Side-chain preferences at a nanobody interface with a Deinococcus DUF7669 protein

The surface covered by the nanobody was mostly helical, with a hydrophobic patch lying beside a cluster of glutamates. It belonged to a DUF7669 domain-containing protein from an unclassified Deinococcus. Nothing was measured in the laboratory; all structures and effects on binding were computed predictions.

Target sequence: MTYRDEILDVVRDLVRDRPTRQFTLAEVIVEMQERGSACKIPTINTYVSSMMCVNAPRHRRKQYADFERVGPGQYRLL

Starting nanobody: EVQLVESGGGLVQPGRSLTLSCAASGFTVSRYLMTWYRQAPGKQRELVAFIFRDTTLAADSVKGRFTISRDNAKNSIYLQMNSLRPEDTALYYCAALRRESPGSPRFRDYWGQGTQVTVSS

In silico complex, binder last:
Amino acid sequence: MTYRDEILDVVRDLVRDRPTRQFTLAEVIVEMQERGSACKIPTINTYVSSMMCVNAPRHRRKQYADFERVGPGQYRLL
Amino acid sequence: EVQLVESGGGLVQPGRSLTLSCAASGFTVSRYLMTWYRQAPGKQRELVAFIFRDTTLAADSVKGRFTISRDNAKNSIYLQMNSLRPEDTALYYCAALRRESPGSPRFRDYWGQGTQVTVSS
């Protein structure tokens, strides 16, 4: 299972009952850490804020269309 | 009852340093993800830095200049701000991310009232 898969599992659980499907980077970090993930916090940040985010800031690597940034540290599951 | 009280703001000249403090009561800061945010007039709120367990992370805009830290004995977090610029002028808030109840997938941010930092040009 990849770190992206772990992050997606966490996000799906976080937003399951949220009509807006919104979550924060902080929530993902806390959940991943409490689940004992081997994914380090800086790596979680890179995945959520850049690689998995369609509207990541320019010059950042993006690779997947999983999330949209909607505010500071705040995202929506697509 | 959760309370967060920021202090240490003020008027400083560009290039100077300032240390902000956030004292917490009603919970133990070392157990929670703690964040500094800032908001300048007419701008969106910005995440500045956070600390969780043994890891800190700072926003790109302040990386290398600002450092978040924690003092468990004083149940407080700090923001050391060096090489201050006029664009750092803002109301600075600390926040704590807490679960609404044990095991809940729902979280709530608790916020302080903020402390003003003004960097004169």

Residues were numbered sequentially along each chain, without an antibody numbering scheme. Initially, the binder's CDR1 and CDR2 loops covered the patch around target Ile29, Val30 and Ile41, while CDR3 faced target Glu27, Glu31 and Glu34. Each trial mutated the best binder so far, termed the parent sequence, and was compared with it.

In the first trial, Arg99Tyr sharply lowered predicted affinity relative to the parent sequence. This CDR3 arginine had formed salt bridges with target Glu31 and Glu34, whereas tyrosine rested against Val30 and hydrogen-bonded to Glu31. A neutral ring was probably a poor substitute for a positive charge beside two carboxylates.

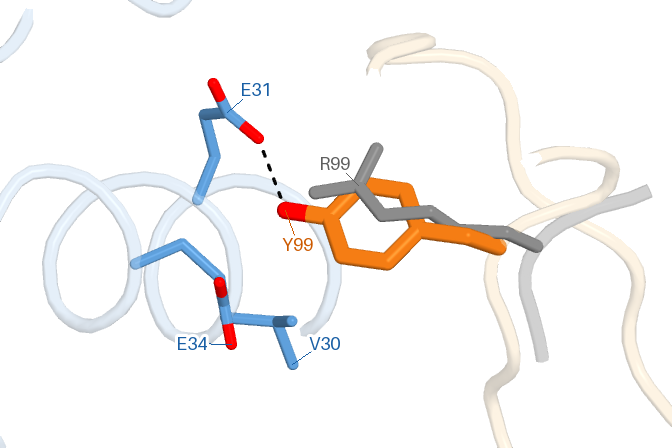
Arg99Tyr near target Val30, Glu31 and Glu34, with the old side chain gray, the new one orange and target residues blue. Dashes in these pictures mark polar contacts in a single prediction; some don't hold up in repeat predictions, and the text doesn't count them.

Phe52Gly, in CDR2, made the nanobody bind far worse in the model. The ring had lain against target Ile29, Val30, Gln33 and Ile41, while glycine only grazed the last two. Neighbouring binder residues found new contacts, but these apparently could not replace the lost hydrophobic cover.

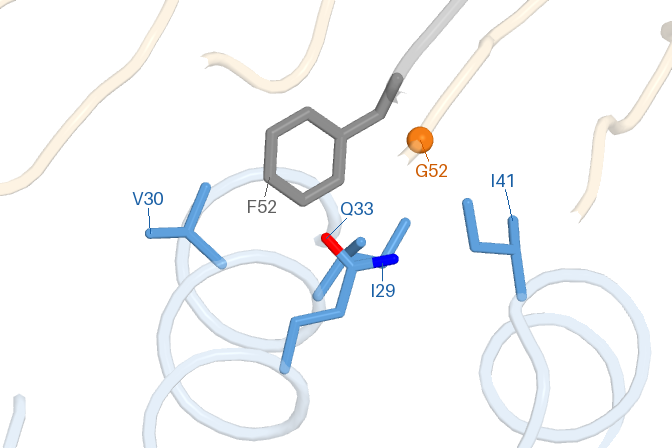
Phe52Gly with target Ile29, Val30, Gln33 and Ile41.

Grafting Arg99Lys, Ser101Ala and Asp109Glu onto the parent sequence left its predicted grip about the same, and they were not retained. Lysine preserved the salt bridges to target Glu31 and Glu34 and also met Val30, consistent with charge being important here. Elsewhere in CDR3, Ala101 scarcely reached the target, position 109 still had no stable contact, and Phe107 lost touch with target Glu31.

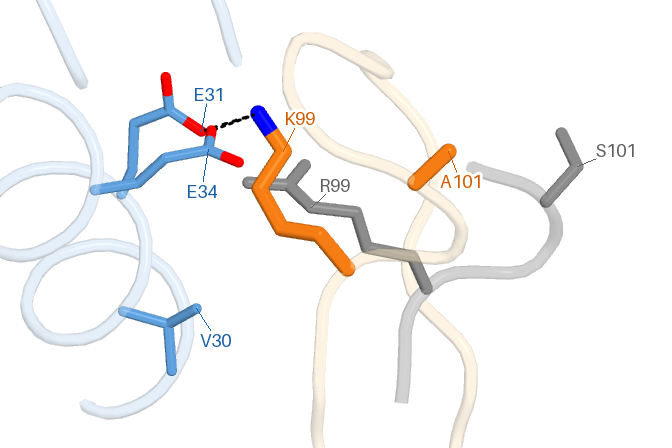
Arg99Lys and Ser101Ala beside target Val30, Glu31 and Glu34.

Together, Phe52Leu, Thr55Leu and Phe107Tyr greatly lowered computed affinity. Binder Phe52 and Thr55 had shared target Ile41, and Phe107 had lain across target Leu14, Glu27, Val30 and Glu31. The mutant could not be placed reliably on the target, so no single mutation or contact could be blamed.

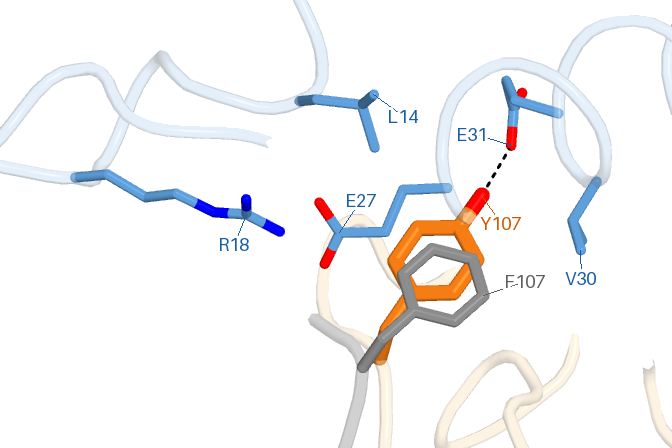
Phe107Tyr, one of this trial's mutations, with target Leu14, Glu27, Val30 and Glu31.

With Phe50Trp, the nanobody was predicted to bind worse. The CDR2 phenylalanine had touched target Ile29 and Ile41, but tryptophan kept only Ile29, and binder Leu33 and Leu57 also lost contacts. The larger ring may have displaced its neighbours.

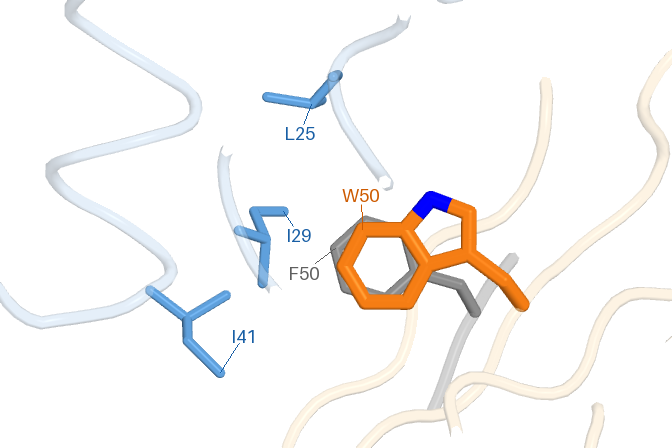
Phe50Trp near target Leu25, Ile29 and Ile41.

Introducing Leu97Asp, Arg99Lys and Arg106Tyr into CDR3 loosened the modelled grip. Leucine had covered target Ala26 and Glu27, whereas aspartate reached only Ala26. Lysine kept the salt bridges, and position 106 lost a marginal approach to target Arg18. Repulsion between the aspartate and target Glu27 was a plausible cause, although that mutation was not tested alone.

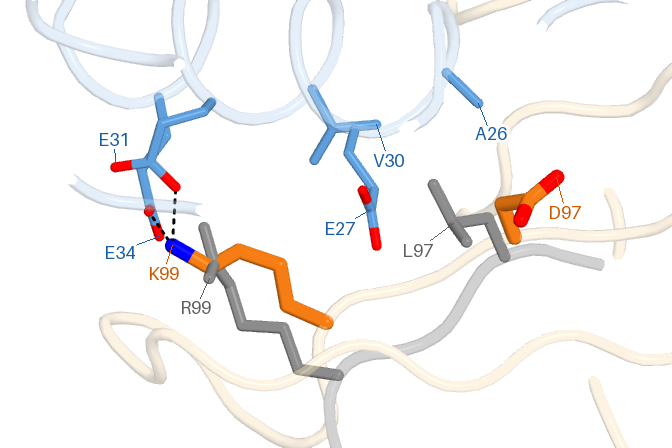
Leu97Asp and Arg99Lys with target Ala26, Glu27, Glu31 and Glu34.

Against the parent sequence, Phe50Tyr lowered predicted affinity. Both rings contacted target Ile29 and Ile41, and the only loss, between binder Phe107 and target Glu31, had been tolerated before. The contacts thus explained little, though a hydroxyl may have been costly to bury among nonpolar side chains.

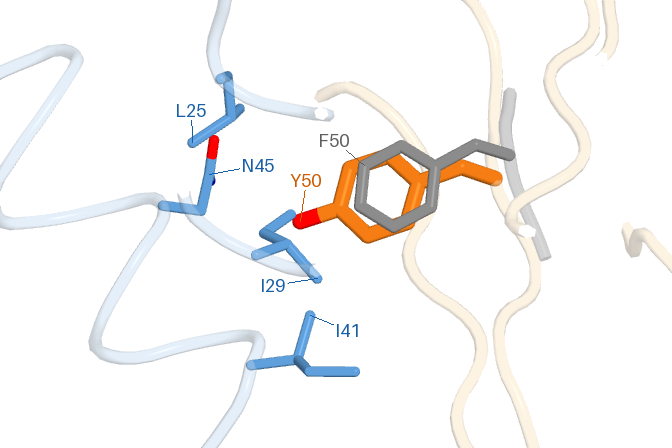
Phe50Tyr among target Leu25, Ile29, Ile41 and Asn45.

Phe107Tyr alone made the nanobody bind worse in the calculation. Tyrosine stayed against target Leu14, Glu27 and Val30 and hydrogen-bonded to the side chain and backbone of Glu31, while the backbone of binder Pro105 lost its bond to target Arg18. The new bonds perhaps failed to repay that loss and the cost of stripping water from the hydroxyl.

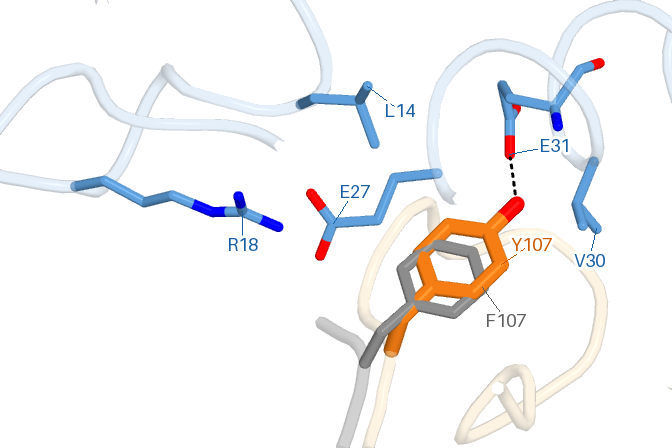
Phe107Tyr with target Leu14, Arg18, Glu27, Val30 and Glu31.

Placing Phe107Lys in the parent sequence severely loosened its predicted grip. No dependable bound arrangement emerged, leaving the lysine's contacts unknown. Despite the nearby target Glu27 and Glu31, this position seemed to need a broad nonpolar face against Leu14 and Val30 more than a complementary charge.

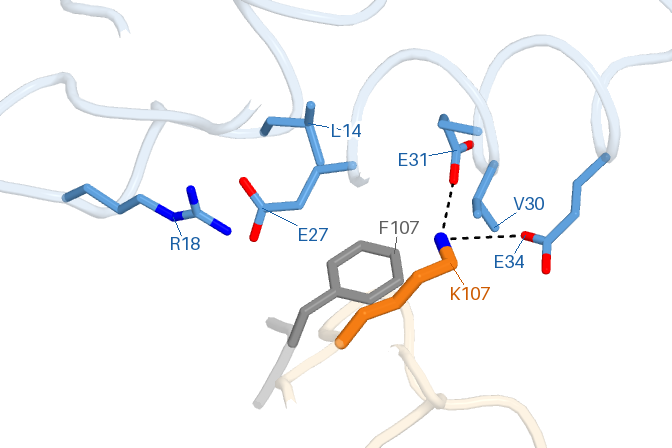
Phe107Lys near target Leu14, Glu27, Val30 and Glu31.

Leu57His, in CDR2, brought computed affinity below that of the parent sequence. Leucine had rested against target Asn45, and histidine hydrogen-bonded to it instead. Such a bond competes with water and may have been worth less than the packing it replaced.

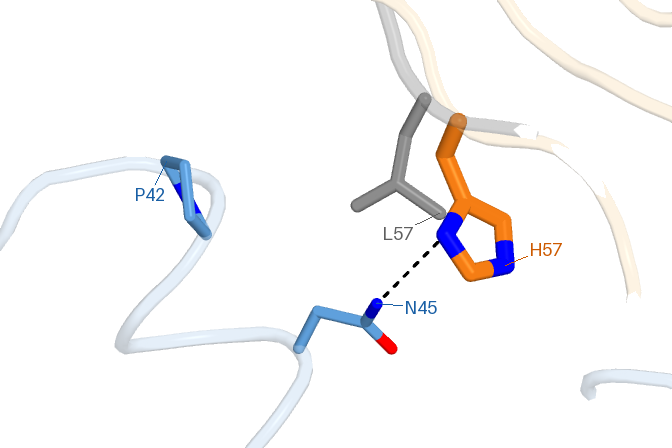
Leu57His beside target Pro42 and Asn45.

Leu57Lys was predicted to make the nanobody bind worse. Lysine only brushed target Asn45, giving up leucine's contact without gaining a salt bridge. Taken with histidine, this suggested a preference for a nonpolar side chain here.

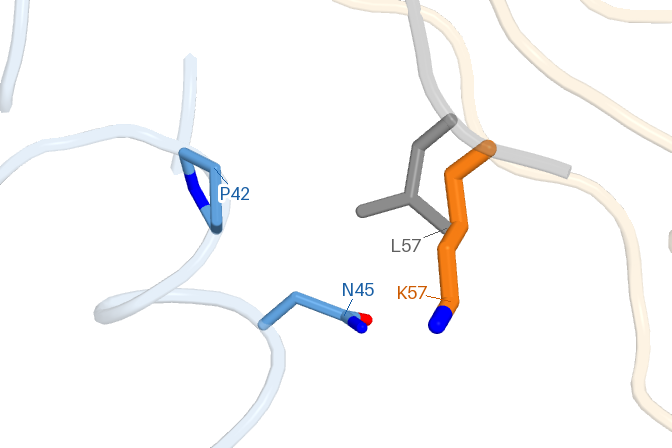
Leu57Lys beside target Pro42 and Asn45.

Grafting on Leu33Ile, Thr55Val and Arg99Lys greatly weakened the modelled grip. Leu33, in CDR1, had fitted against target Ala26, Ile29 and Val30, but the mutant gave no trustworthy complex for comparison. Because Lys99 had been tolerated earlier, suspicion fell on the altered branching at position 33 or the valine near target Ile41, though neither was isolated.

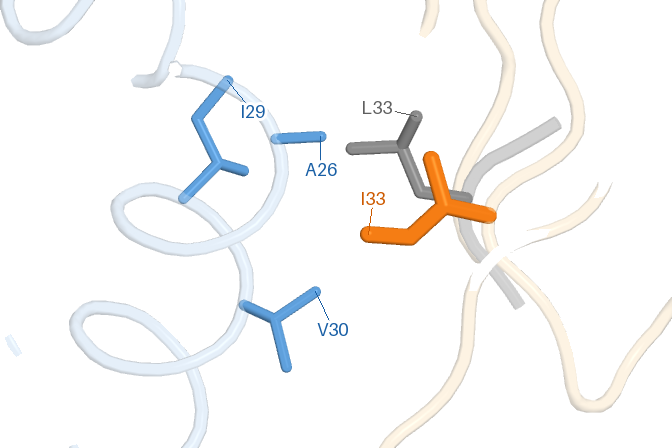
Leu33Ile with target Ala26, Ile29 and Val30.

With the parent sequence as the baseline, Leu57Ile raised predicted affinity and was carried forward. The side chain's contact moved from target Asn45 to Pro42, and binder Phe50 additionally reached target Leu25. Isoleucine branches closer to the backbone than leucine, which probably allowed a better nonpolar fit.

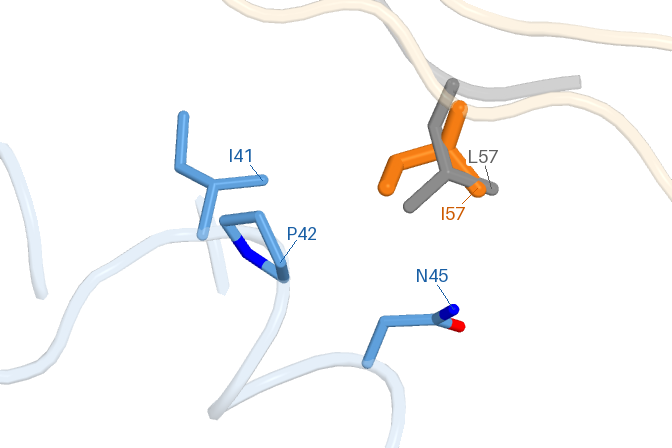
Leu57Ile beside target Ile41, Pro42 and Asn45.

Leu33Lys made the new parent sequence bind far worse in the model. Leucine had occupied the nonpolar surface of target Ala26, Ile29 and Val30, and with lysine the binder's placement became uncertain. Burying a charge there was presumably unfavourable.

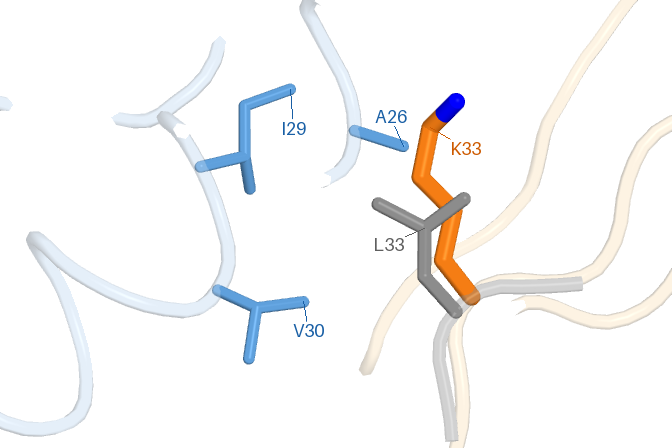
Leu33Lys with target Ala26, Ile29 and Val30.

Adding Arg99Lys, Pro105Leu and Arg108Ile improved the predicted grip, and all three joined the parent sequence. Position 105 traded a backbone hydrogen bond to target Arg18 for packing against Asp13 and Glu31. Lys99 kept its salt bridges and lay along target Val30 and Glu34, the backbone of binder Gly103 bonded to Glu34, and position 108 remained without stable contact. The changes at Lys99 and Gly103 had appeared earlier without a net gain, making Leu105 a plausible but unproven contributor.

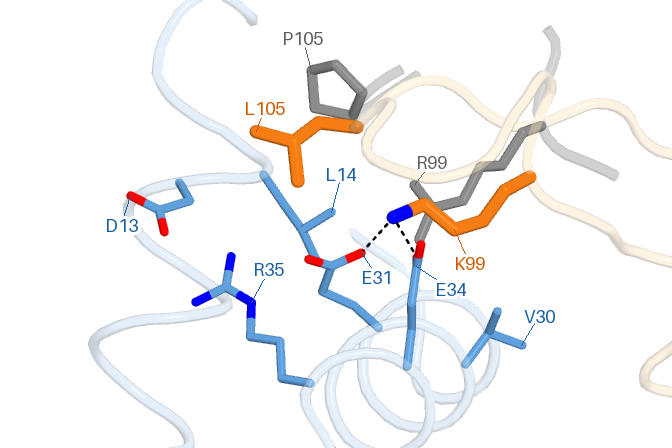
Pro105Leu and Arg99Lys with target Asp13, Val30, Glu31 and Glu34.

Arg53Lys, Ile57Val and Leu105Lys together kept computed affinity near baseline and were not adopted. Position 53 exchanged a hydrogen bond with target Gln33 for simple packing, valine met target Asn45 instead of Pro42, and Lys105 retained target Asp13 but not Glu31. These changes were either small or mutually offsetting.

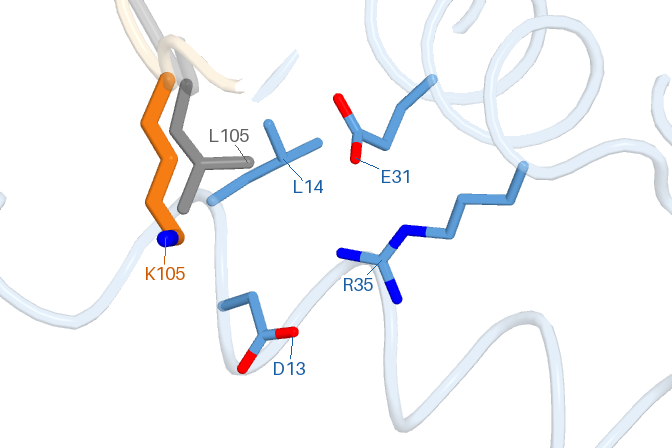
Leu105Lys, one of this trial's mutations, near target Asp13 and Glu31.

With Thr55Ala, Ala58Tyr and Arg98Gly, the nanobody was expected to bind much as before, so the parent sequence stood. Ala55 kept target Ile41 but lost Pro42, while binder Ile57 gained target Asn45. Positions 58 and 98 had no persistent target contact in either form, which may explain their tolerance of large substitutions.

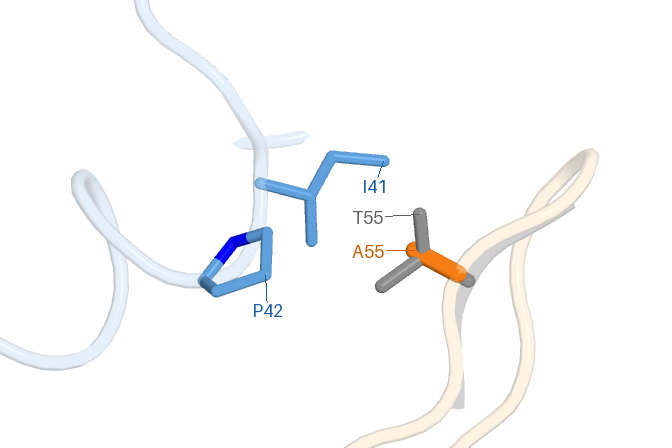
Thr55Ala beside target Ile41 and Pro42.

Grafting Leu105Lys alone onto the parent sequence left its predicted grip essentially unchanged, and it was not kept. Leucine's contacts with target Asp13 and Glu31 gave way to faint approaches to Asp13 and Arg18. That packing therefore seemed dispensable, leaving the source of the earlier triple mutant's gain unresolved.

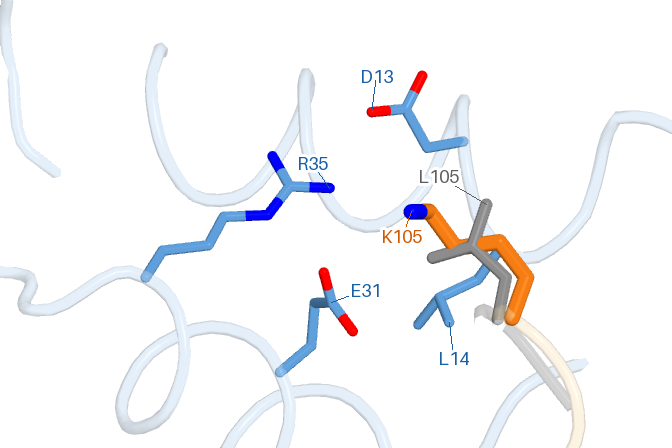
Leu105Lys near target Asp13, Leu14, Glu31 and Arg35.

The best design overall carried Leu57Ile, Arg99Lys, Pro105Leu and Arg108Ile. Its interface was modelled with confidence, and it was predicted to bind far better than the starting nanobody.

Final sequence: EVQLVESGGGLVQPGRSLTLSCAASGFTVSRYLMTWYRQAPGKQRELVAFIFRDTTIAADSVKGRFTISRDNAKNSIYLQMNSLRPEDTALYYCAALRKESPGSLRFIDYWGQGTQVTVSS

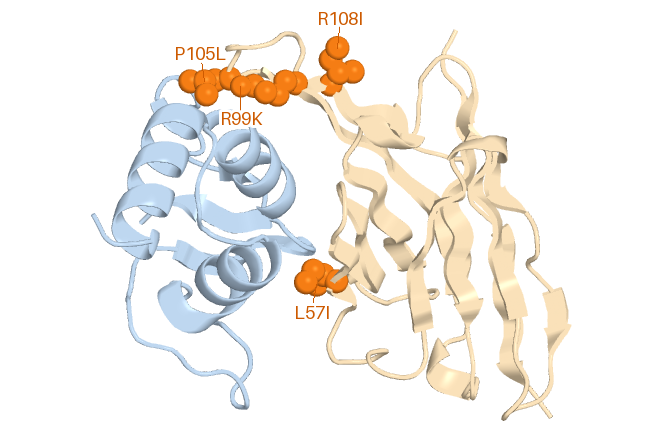
The final complex, with the target pale blue, the binder pale orange and side chains differing from the start as orange spheres.

Overall, the predictions favoured closely fitted nonpolar side chains over the target's hydrophobic patch: leucine at binder position 33 and phenylalanine at 50, 52 and 107. Isoleucine was preferred at 57, against target Pro42, and leucine remained at 97, against Ala26 and Glu27. Position 99 appeared to need a positive charge, from arginine or lysine, facing target Glu31 and Glu34, whereas 105 accepted either leucine or lysine. The predictions argued against removing the ring at 52, enlarging it at 50, adding a hydroxyl at 50 or 107, and placing lysine at 33, 57 or 107 or histidine at 57. More tentatively, they also disfavoured an acidic residue at 97.